The target was a TlpA disulfide reductase family protein from Bacillaceae: MEQTPSFCLKKYRTDESICLTDYKEKPVLIHLWVAWCPDCIREIPLIEQFHRSISSDDFVILTVNVTGREGTTEQRDKFIKNLSLSVPVLIDEGTTVYDQFGCQSVPTTILLDRKHNIIETYTDRNRFQDILSGISKQLAIRKA

The starting design was a 65-residue minibinder: NDFAEVIEELFEMGDDEAIIKLIQAVKDGRISRKEISIELLRKIFPNYSEEELEDLLEFFKAFFR

Modelled complex:
């Protein structure tokens, strides 16, 4: 049986852990970021706005703050507070999840299908529209 | 006249923000999914290639099925 990447991470400022397996049979978008990165600062608000515009139980958005590549927790905490983020923020264990998904830069966005196979990886060389196109293809597949 | 109001707003914003606003307008019922045509998208995103416009149209078809 082929092993897909998986994880359980603590949710920002809670004792709650979220595991990828909590979202079985749902495609997942994972956005990995740090607060000092200008591209992350620009893209997180777009991810948040998109998250607020969807209400489908059929698609999941998670963000992962890559603590092993962060500058200071104070900078991260201020950024999260200023945006009043509703999209889940998970805290990486150093770079464990970042490395598990083969990320080479921040921001990196990973699209997982309903079996949580990696379908596409997006970096700062991609437009936000590229992410939306990937999402739409996963939503179109669900009937099978 | 919600359709006209939404379209006027879209012309005043950047491409990424305009896409998000259009998604919200369809979800909220201010614009019907069937009103999203390649011709409308070309007007909103005049610098997009035809391939980019077709990809965006396919997004709306899939997302609002």
């Amino acid at each position: 049986m082929e092993q897909t990447p998986s994880f359980c991470l603590k949710k920002y400022r809670t004792d709650e852990s979220i595991c990828l397996t909590d979202y079985k049979e749902k495609p997942v978008l994972i956005h990995l970021w740090v607060a000092w990165c200008p591209d992350c600062i620009r893209e997180i608000p777009l991810i948040e706005q998109f998250h607020r515009s969807i209400s489908s139980d059929d698609f999941v958005i998670l963000t992962v703050n890559v603590t092993g590549r962060e500058g200071t927790t104070e900078q991260r905490d201020k950024f999260i507070k200023n945006l009043s983020l509703s999209v889940p923020v998970l805290i990486d264990e150093g770079t464990t999840v970042y490395d598990q998904f083969g990320c080479q830069s921040v921001p990196t966005t990973i699209l997982l299908d309903r079996k949580h196979n990696i379908i596409e990886t997006y970096t700062d060389r991609n437009r936000f529209q590229d992410i939306l196109s990937g999402i739409s293809k996963q939503l179109a597949i669900r009937k099978a | 006249n919600d359709f006209a109001e939404v379209i006027e707003e879209l012309f005043e914003m950047g491409d990424d923000e305009a896409i998000i606003k259009l998604i919200q307008a369809v979800k909220d019922g201010r614009i019907s999914r069937k009103e999203i045509s390649i011709e409308l998208l070309r007007k909103i995103f005049p610098n997009y290639s035809e391939e980019e416009l077709e990809d965006l149209l396919e997004f709306f078809k899939a997302f609002f099925r």

The site lay mainly on two helical stretches of the target, one running from Leu46 to Ser53 and the other from Phe128 to Ala140. Nearby loops contributed residues including Ile54, Phe59, Arg114 and Arg127. All structures and binding effects here came from structure prediction, so they are plausible estimates and not measurements. The starting design, which had no reliable placement on the target, served as the first template, the design against which a candidate was compared.

The first candidate changed Glu58 to Phe in binder helix 4, and computed binding went up. The binder now settled into a defined position, with the new ring against the target's Ser136, Lys137 and Ala140. A broad nonpolar side chain probably covered this stretch of helix better than a carboxylate could. This became the template.

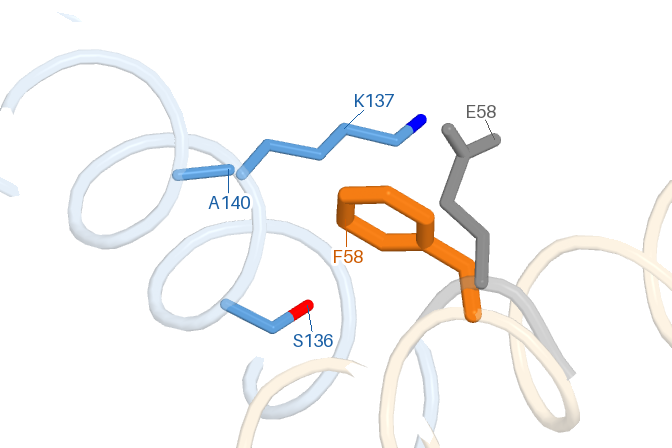
Glu58 to Phe beside target Ser136, Lys137 and Ala140, with the old side chain gray, the new one orange and target residues blue. Here and below, any dashes link polar atoms that lie close in one sampled model; the text counts only contacts that most of the models share.

Combining Lys21 to His with Phe58 to Leu had a negative predicted effect. Lys21, in helix 2, had made no consistent contact, whereas Phe58 had covered target Ser136, Lys137 and Ala140. The candidate could not be placed reliably, perhaps because leucine offered less surface than the ring. Neither substitution was kept.

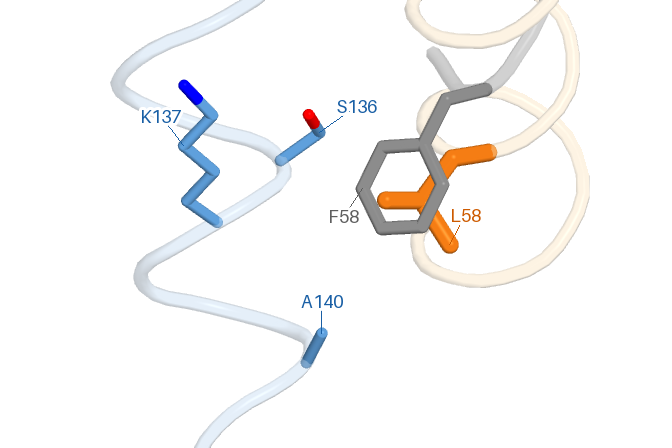
Phe58 to Leu, with target Ser136, Lys137 and Ala140.

With Phe59 to Val and Phe63 to Tyr, both in binder helix 4, computed binding fell sharply. The binder's Phe59 had rested on target Phe50, Leu132 and Ser136, and its Phe63 on target Phe50, Ile54, Phe59, Ile135, Ser136 and Leu139. No dependable placement survived. Shrinking one side chain and adding a hydroxyl to the other could each have disrupted this largely hydrophobic patch, and the template was retained.

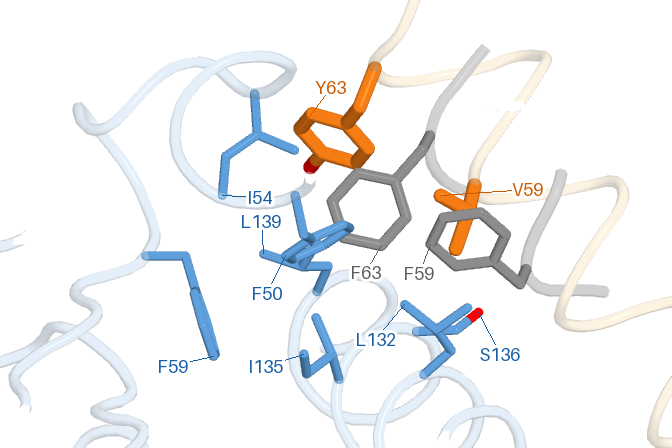
Binder Phe59 to Val and Phe63 to Tyr, with target residues including Phe50, Ile54, Leu132, Ile135 and Leu139.

Lys21 to His was tried again, now with Ala62 to Ile, and the predicted effect was strongly positive. His21 stayed clear of the target. In helix 4, Ala62 had only grazed target Ser136, but isoleucine lay across Ser136, Leu139 and Ala140. That added nonpolar coverage was the likelier cause, though it was not tested alone. Both substitutions entered the template.

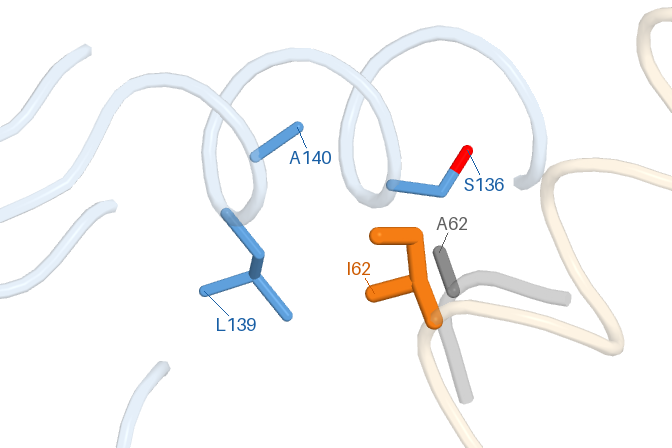
Ala62 to Ile, with target Ser136, Leu139 and Ala140.

Ser37 to Thr left computed binding essentially unchanged. Neither side chain at this binder loop position engaged the target consistently, and the serine stayed.

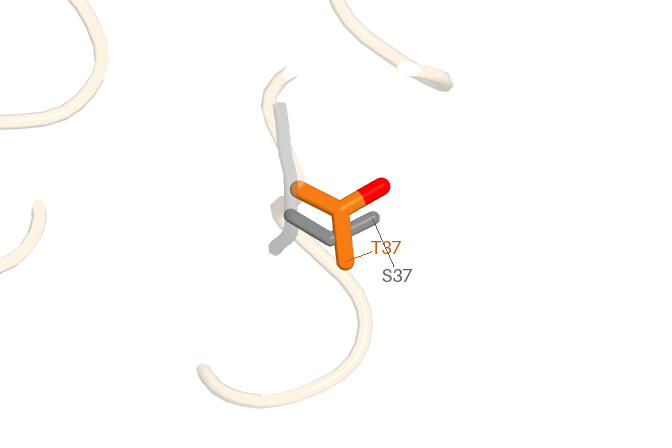
Ser37 to Thr, with no target residue near enough to be drawn.

Computed binding dropped steeply for Asp15 to Glu together with Glu52 to Tyr. Asp15, in binder helix 2, had only brushed target Arg127, while Glu52 in helix 4 had formed a salt bridge with it. Tyrosine could not supply that charge, a plausible reason why the candidate had no well-defined position. Both substitutions were discarded.

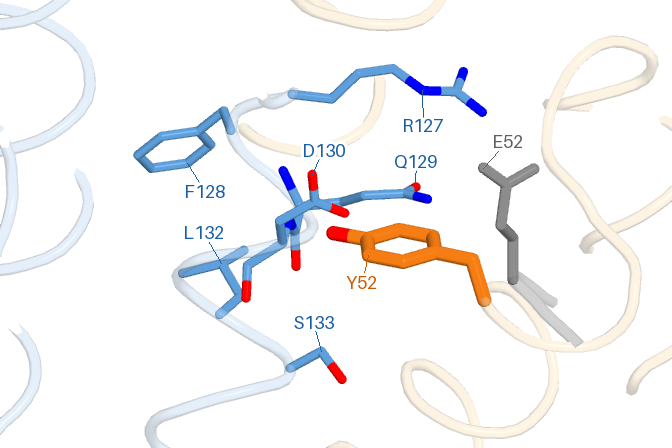
Glu52 to Tyr laid onto the earlier design's pose, with target residues including Arg127, Gln129 and Asp130.

Phe64 to Tyr, in helix 4, had a negative predicted effect. The ring remained against target Ile54 and its hydroxyl gained a hydrogen bond to the backbone of target Ser53, but the binder's Ile62 lost contact with Ser136. The new bond may not have repaid the cost of desolvating the hydroxyl or shifting the helix, so Phe64 remained.

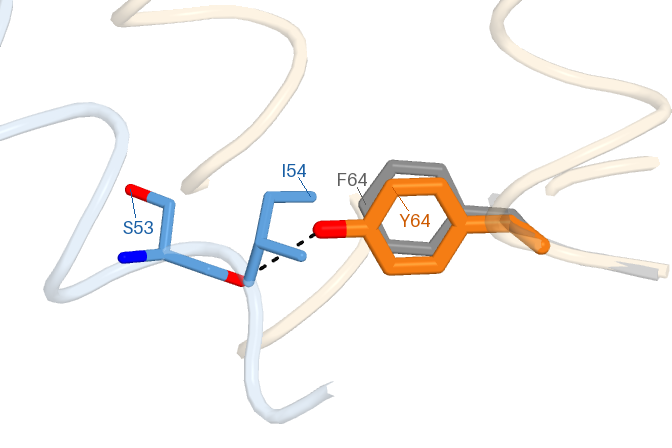
Phe64 to Tyr, with target Ser53 and Ile54.

Changing Ile23 to Leu in helix 2 also brought computed binding down. The side chain moved from target Ile54 to Phe50 and Ser53. Meanwhile the binder's Asp55 lost its salt bridge with Lys137, and Phe63 parted from Ile135 and Ser136. Different branching at the same size was apparently enough to disturb helix 4, and the template kept isoleucine.

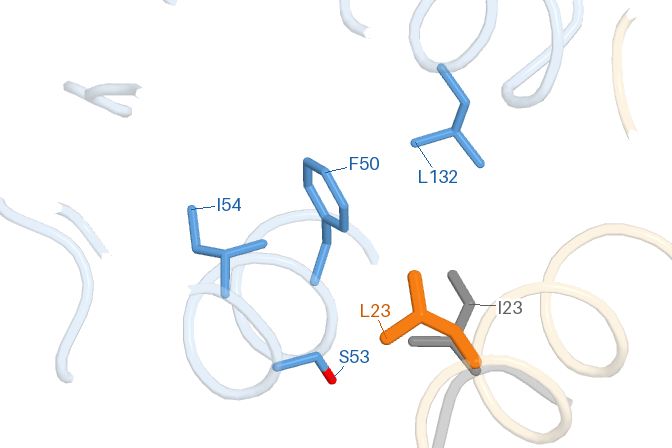
Ile23 to Leu, with target Phe50, Ser53, Ile54 and Leu132.

For Ile19 to Met, again in helix 2, the predicted effect was strongly negative. Methionine preserved the contact with target Gln129 and reached Leu132. The binder's Asp16 gained a hydrogen bond to the Phe128 backbone and Asp55 one to Ser133, but Glu52 came close to the like-charged target Asp130. That repulsion may have contributed, although the contacts did not readily explain so large a loss. The substitution was dropped.

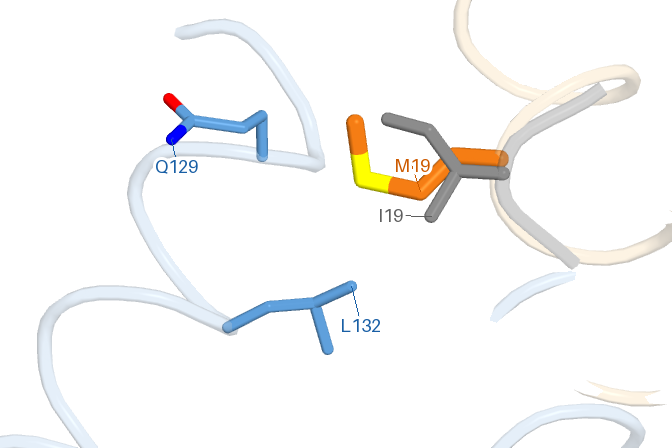
Ile19 to Met, with target Gln129 and Leu132.

Phe11 to Lys and Glu17 to Gln together sent computed binding up. Position 11, in helix 1, had no lasting target contact before or after. In helix 2, Gln17 lightly touched target Leu46 and Gln49, which the glutamate had not done. So small a difference hardly explained the gain, and the pair's effect on binder charge may have mattered. Both were carried forward.

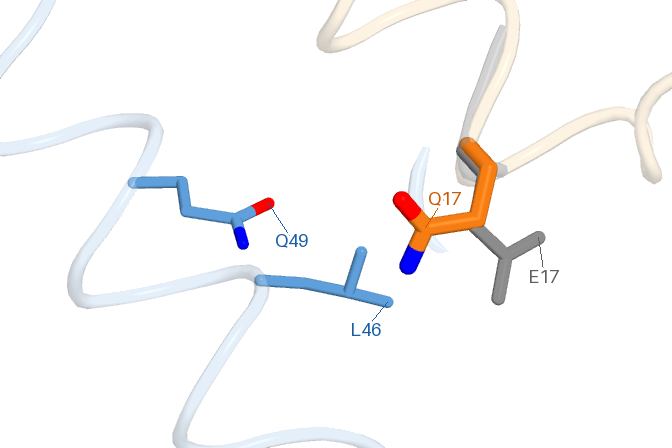
Glu17 to Gln, with target Leu46 and Gln49.

Pairing Asp16 to Phe with Tyr48 to Glu drove computed binding far down. In helix 2, Phe16 met the same target Leu46 and Phe128 as the aspartate. In the binder loop, Glu48 kept a hydrogen bond to Gln129 and added a salt bridge with Arg127, but gave up the ring's packing against Gln129. Helix 2 gained hydrophobic contacts through Ile19 and Ile23, while in helix 4 Asp55 lost target Lys137, Phe59 lost Phe50 and Ile62 lost Ser136. The binder seemed to have shifted at the expense of helix 4, and the template stood.

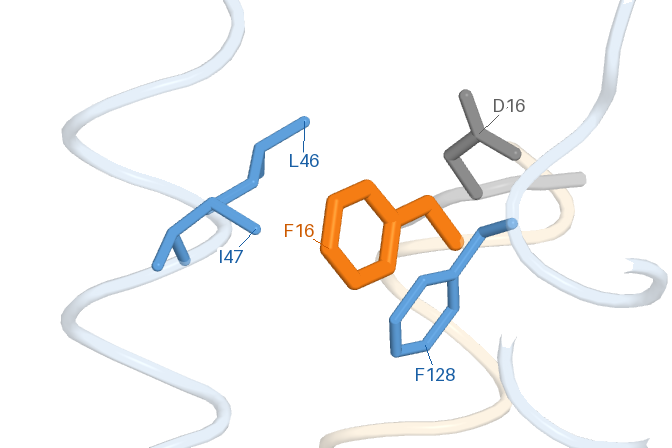
Asp16 to Phe, with target Leu46, Ile47 and Phe128.

The next candidate combined Gln24 to Ala, Tyr48 to Phe, Glu52 to Asp and Ile62 to Met, with a positive predicted effect. Ala24, in helix 2, kept a faint contact with target Ser53 but none with Gln49. Phe48 still leaned on Gln129 without the hydrogen bond, and Asp52 preserved the salt bridge with Arg127. Met62 covered Ser136 and Ala140 but no longer Leu139.

Elsewhere, the binder's Phe63 exchanged target Ile135 for Phe50 and Ser53, Lys27 lost a hydrogen bond to the Arg52 backbone, and Asp55 lost its salt bridge with Lys137. Those polar links therefore looked dispensable in this setting. No single substitution could be credited, and all four joined the template.

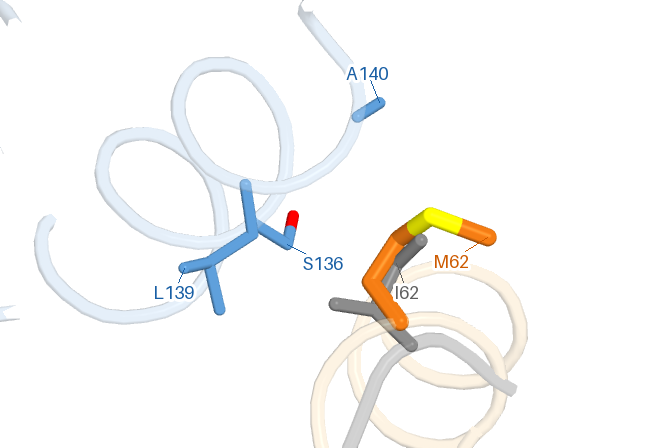
Ile62 to Met, with target Ser136, Leu139 and Ala140.

Asp16 to Glu with Arg65 to Glu had a large negative predicted effect. Glu16 stayed on target Leu46 and Phe128 and added a salt bridge with Arg42. The binder's terminal Arg65 had hydrogen-bonded to the Leu139 backbone despite lying near target Arg114, and the charge reversal removed that repulsion but left no stable contact. Either the lost bond or extra bulk at position 16, which the earlier phenylalanine also brought, could have been responsible. Neither substitution was adopted.

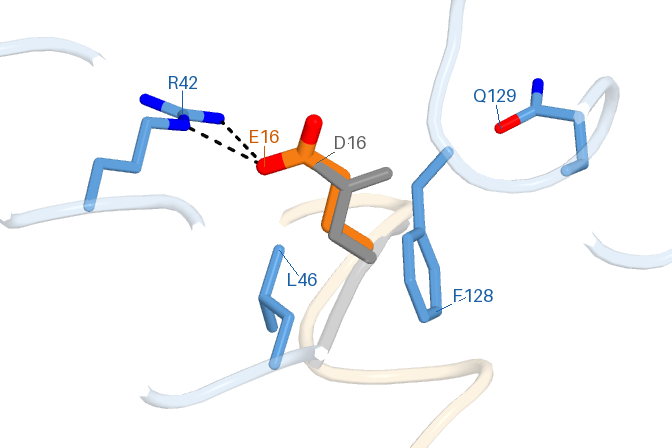
Asp16 to Glu, with target Arg42, Leu46, Phe128 and Gln129.

Computed binding went down with Met62 to Gln alone. Glutamine touched the same target Ser136 and Ala140, which suggested that reaching them was not enough and that this spot preferred a nonpolar side chain to an amide. Methionine was kept.

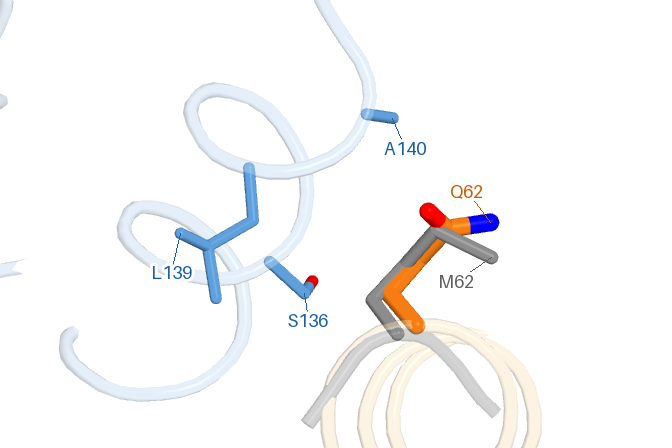
Met62 to Gln, with target Ser136, Leu139 and Ala140.

The predicted effect of Ile20 to Val with Asp55 to Glu was negative. The shorter Val20, in helix 2, held target Gln49 and Phe128 but traded Phe50 for Leu46. Where Asp55 had just skimmed Ser133, the longer glutamate pressed against it, hydrogen-bonded to it and formed a salt bridge with Lys137. The binder's Met62 and Phe63 reached Leu139, but its Phe59 and Met62 left Ser136, and Phe63 left Ser53. The polar gains apparently did not offset the altered packing, and the template was unchanged.

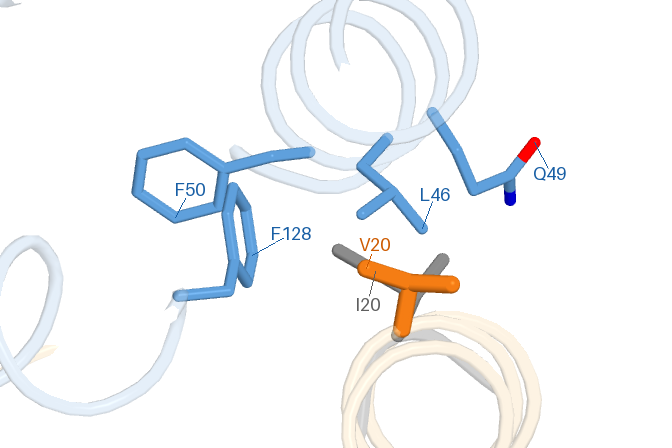
Ile20 to Val, with target Leu46, Gln49, Phe50 and Phe128.

Gly14 to Asp with Asp55 to Glu likewise took computed binding down. Loop position 14 remained out of contact, and Glu55 again engaged target Ser133 and Lys137. The binder's Ile23 gained Ile54, Met62 moved from Ser136 to Leu139, and Phe63 exchanged Phe50 and Ser53 for Ile135. The recurring losses at Ser136 and Ser53 hinted that Glu55 displaced helix 4, although replacing a loop glycine could have carried its own cost. Neither was retained.

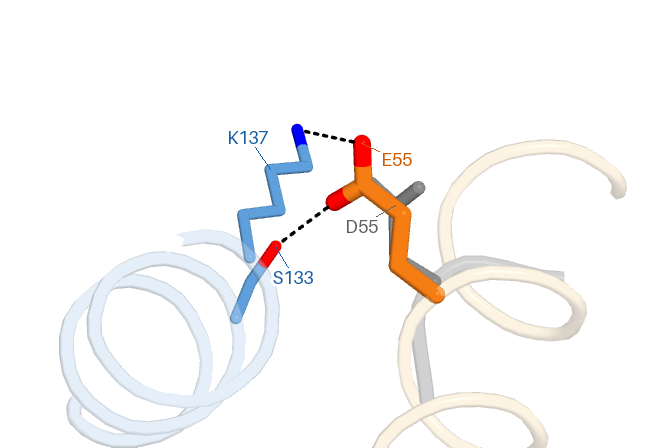
Asp55 to Glu, with target Ser133 and Lys137.

The best design overall was the template that included Ala24, Phe48, Asp52 and Met62, with a confidently modelled interface and computed binding far above that of the start: NDFAEVIEELKEMGDDQAIIHLIAAVKDGRISRKEISIELLRKIFPNFSEEDLEDLLFFFKMFFR

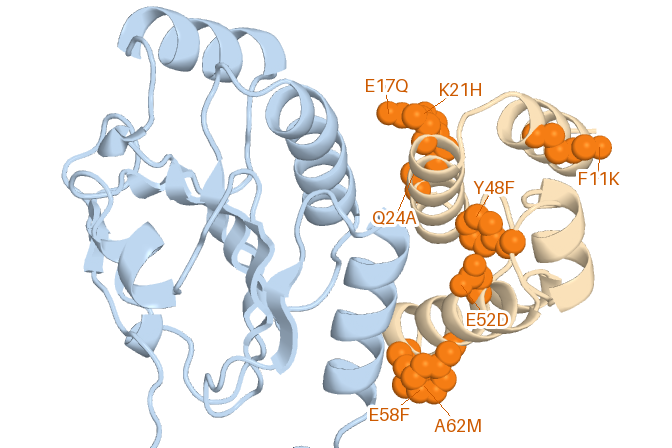
The final complex, with the target pale blue, the binder pale orange and side chains that differ from the start as orange spheres.

For this target, the predictions favored a nonpolar face on binder helix 4. Phe58 and a sizeable hydrophobic residue at 62, methionine or isoleucine, covered target Ser136 and Ala140. The binder's Phe59 and Phe63 occupied the patch formed by target Phe50, Ile54, Phe59, Leu132 and Ile135. Helix 2 supported them with Ile20 against Gln49, Phe50 and Phe128, a compact Asp16 by Leu46 and Phe128, and Lys27 on Ser53. At the edges, the favored designs had an aromatic ring at 48 against Gln129, an acid at 52 for Arg127, and Arg65 bonded to the Leu139 backbone.

The clearest things to avoid, each tested alone, were Met19, Leu23, Gln62, Tyr64 and a return to Glu58. Combinations that trimmed or added polarity to the central phenylalanines, enlarged Asp16, removed the acid at 52 or lengthened Asp55 were also disfavored, with less certainty about the cause. The predictions repeatedly favored keeping helix 4 seated on Ser136 over adding a hydrogen bond or salt bridge at the rim.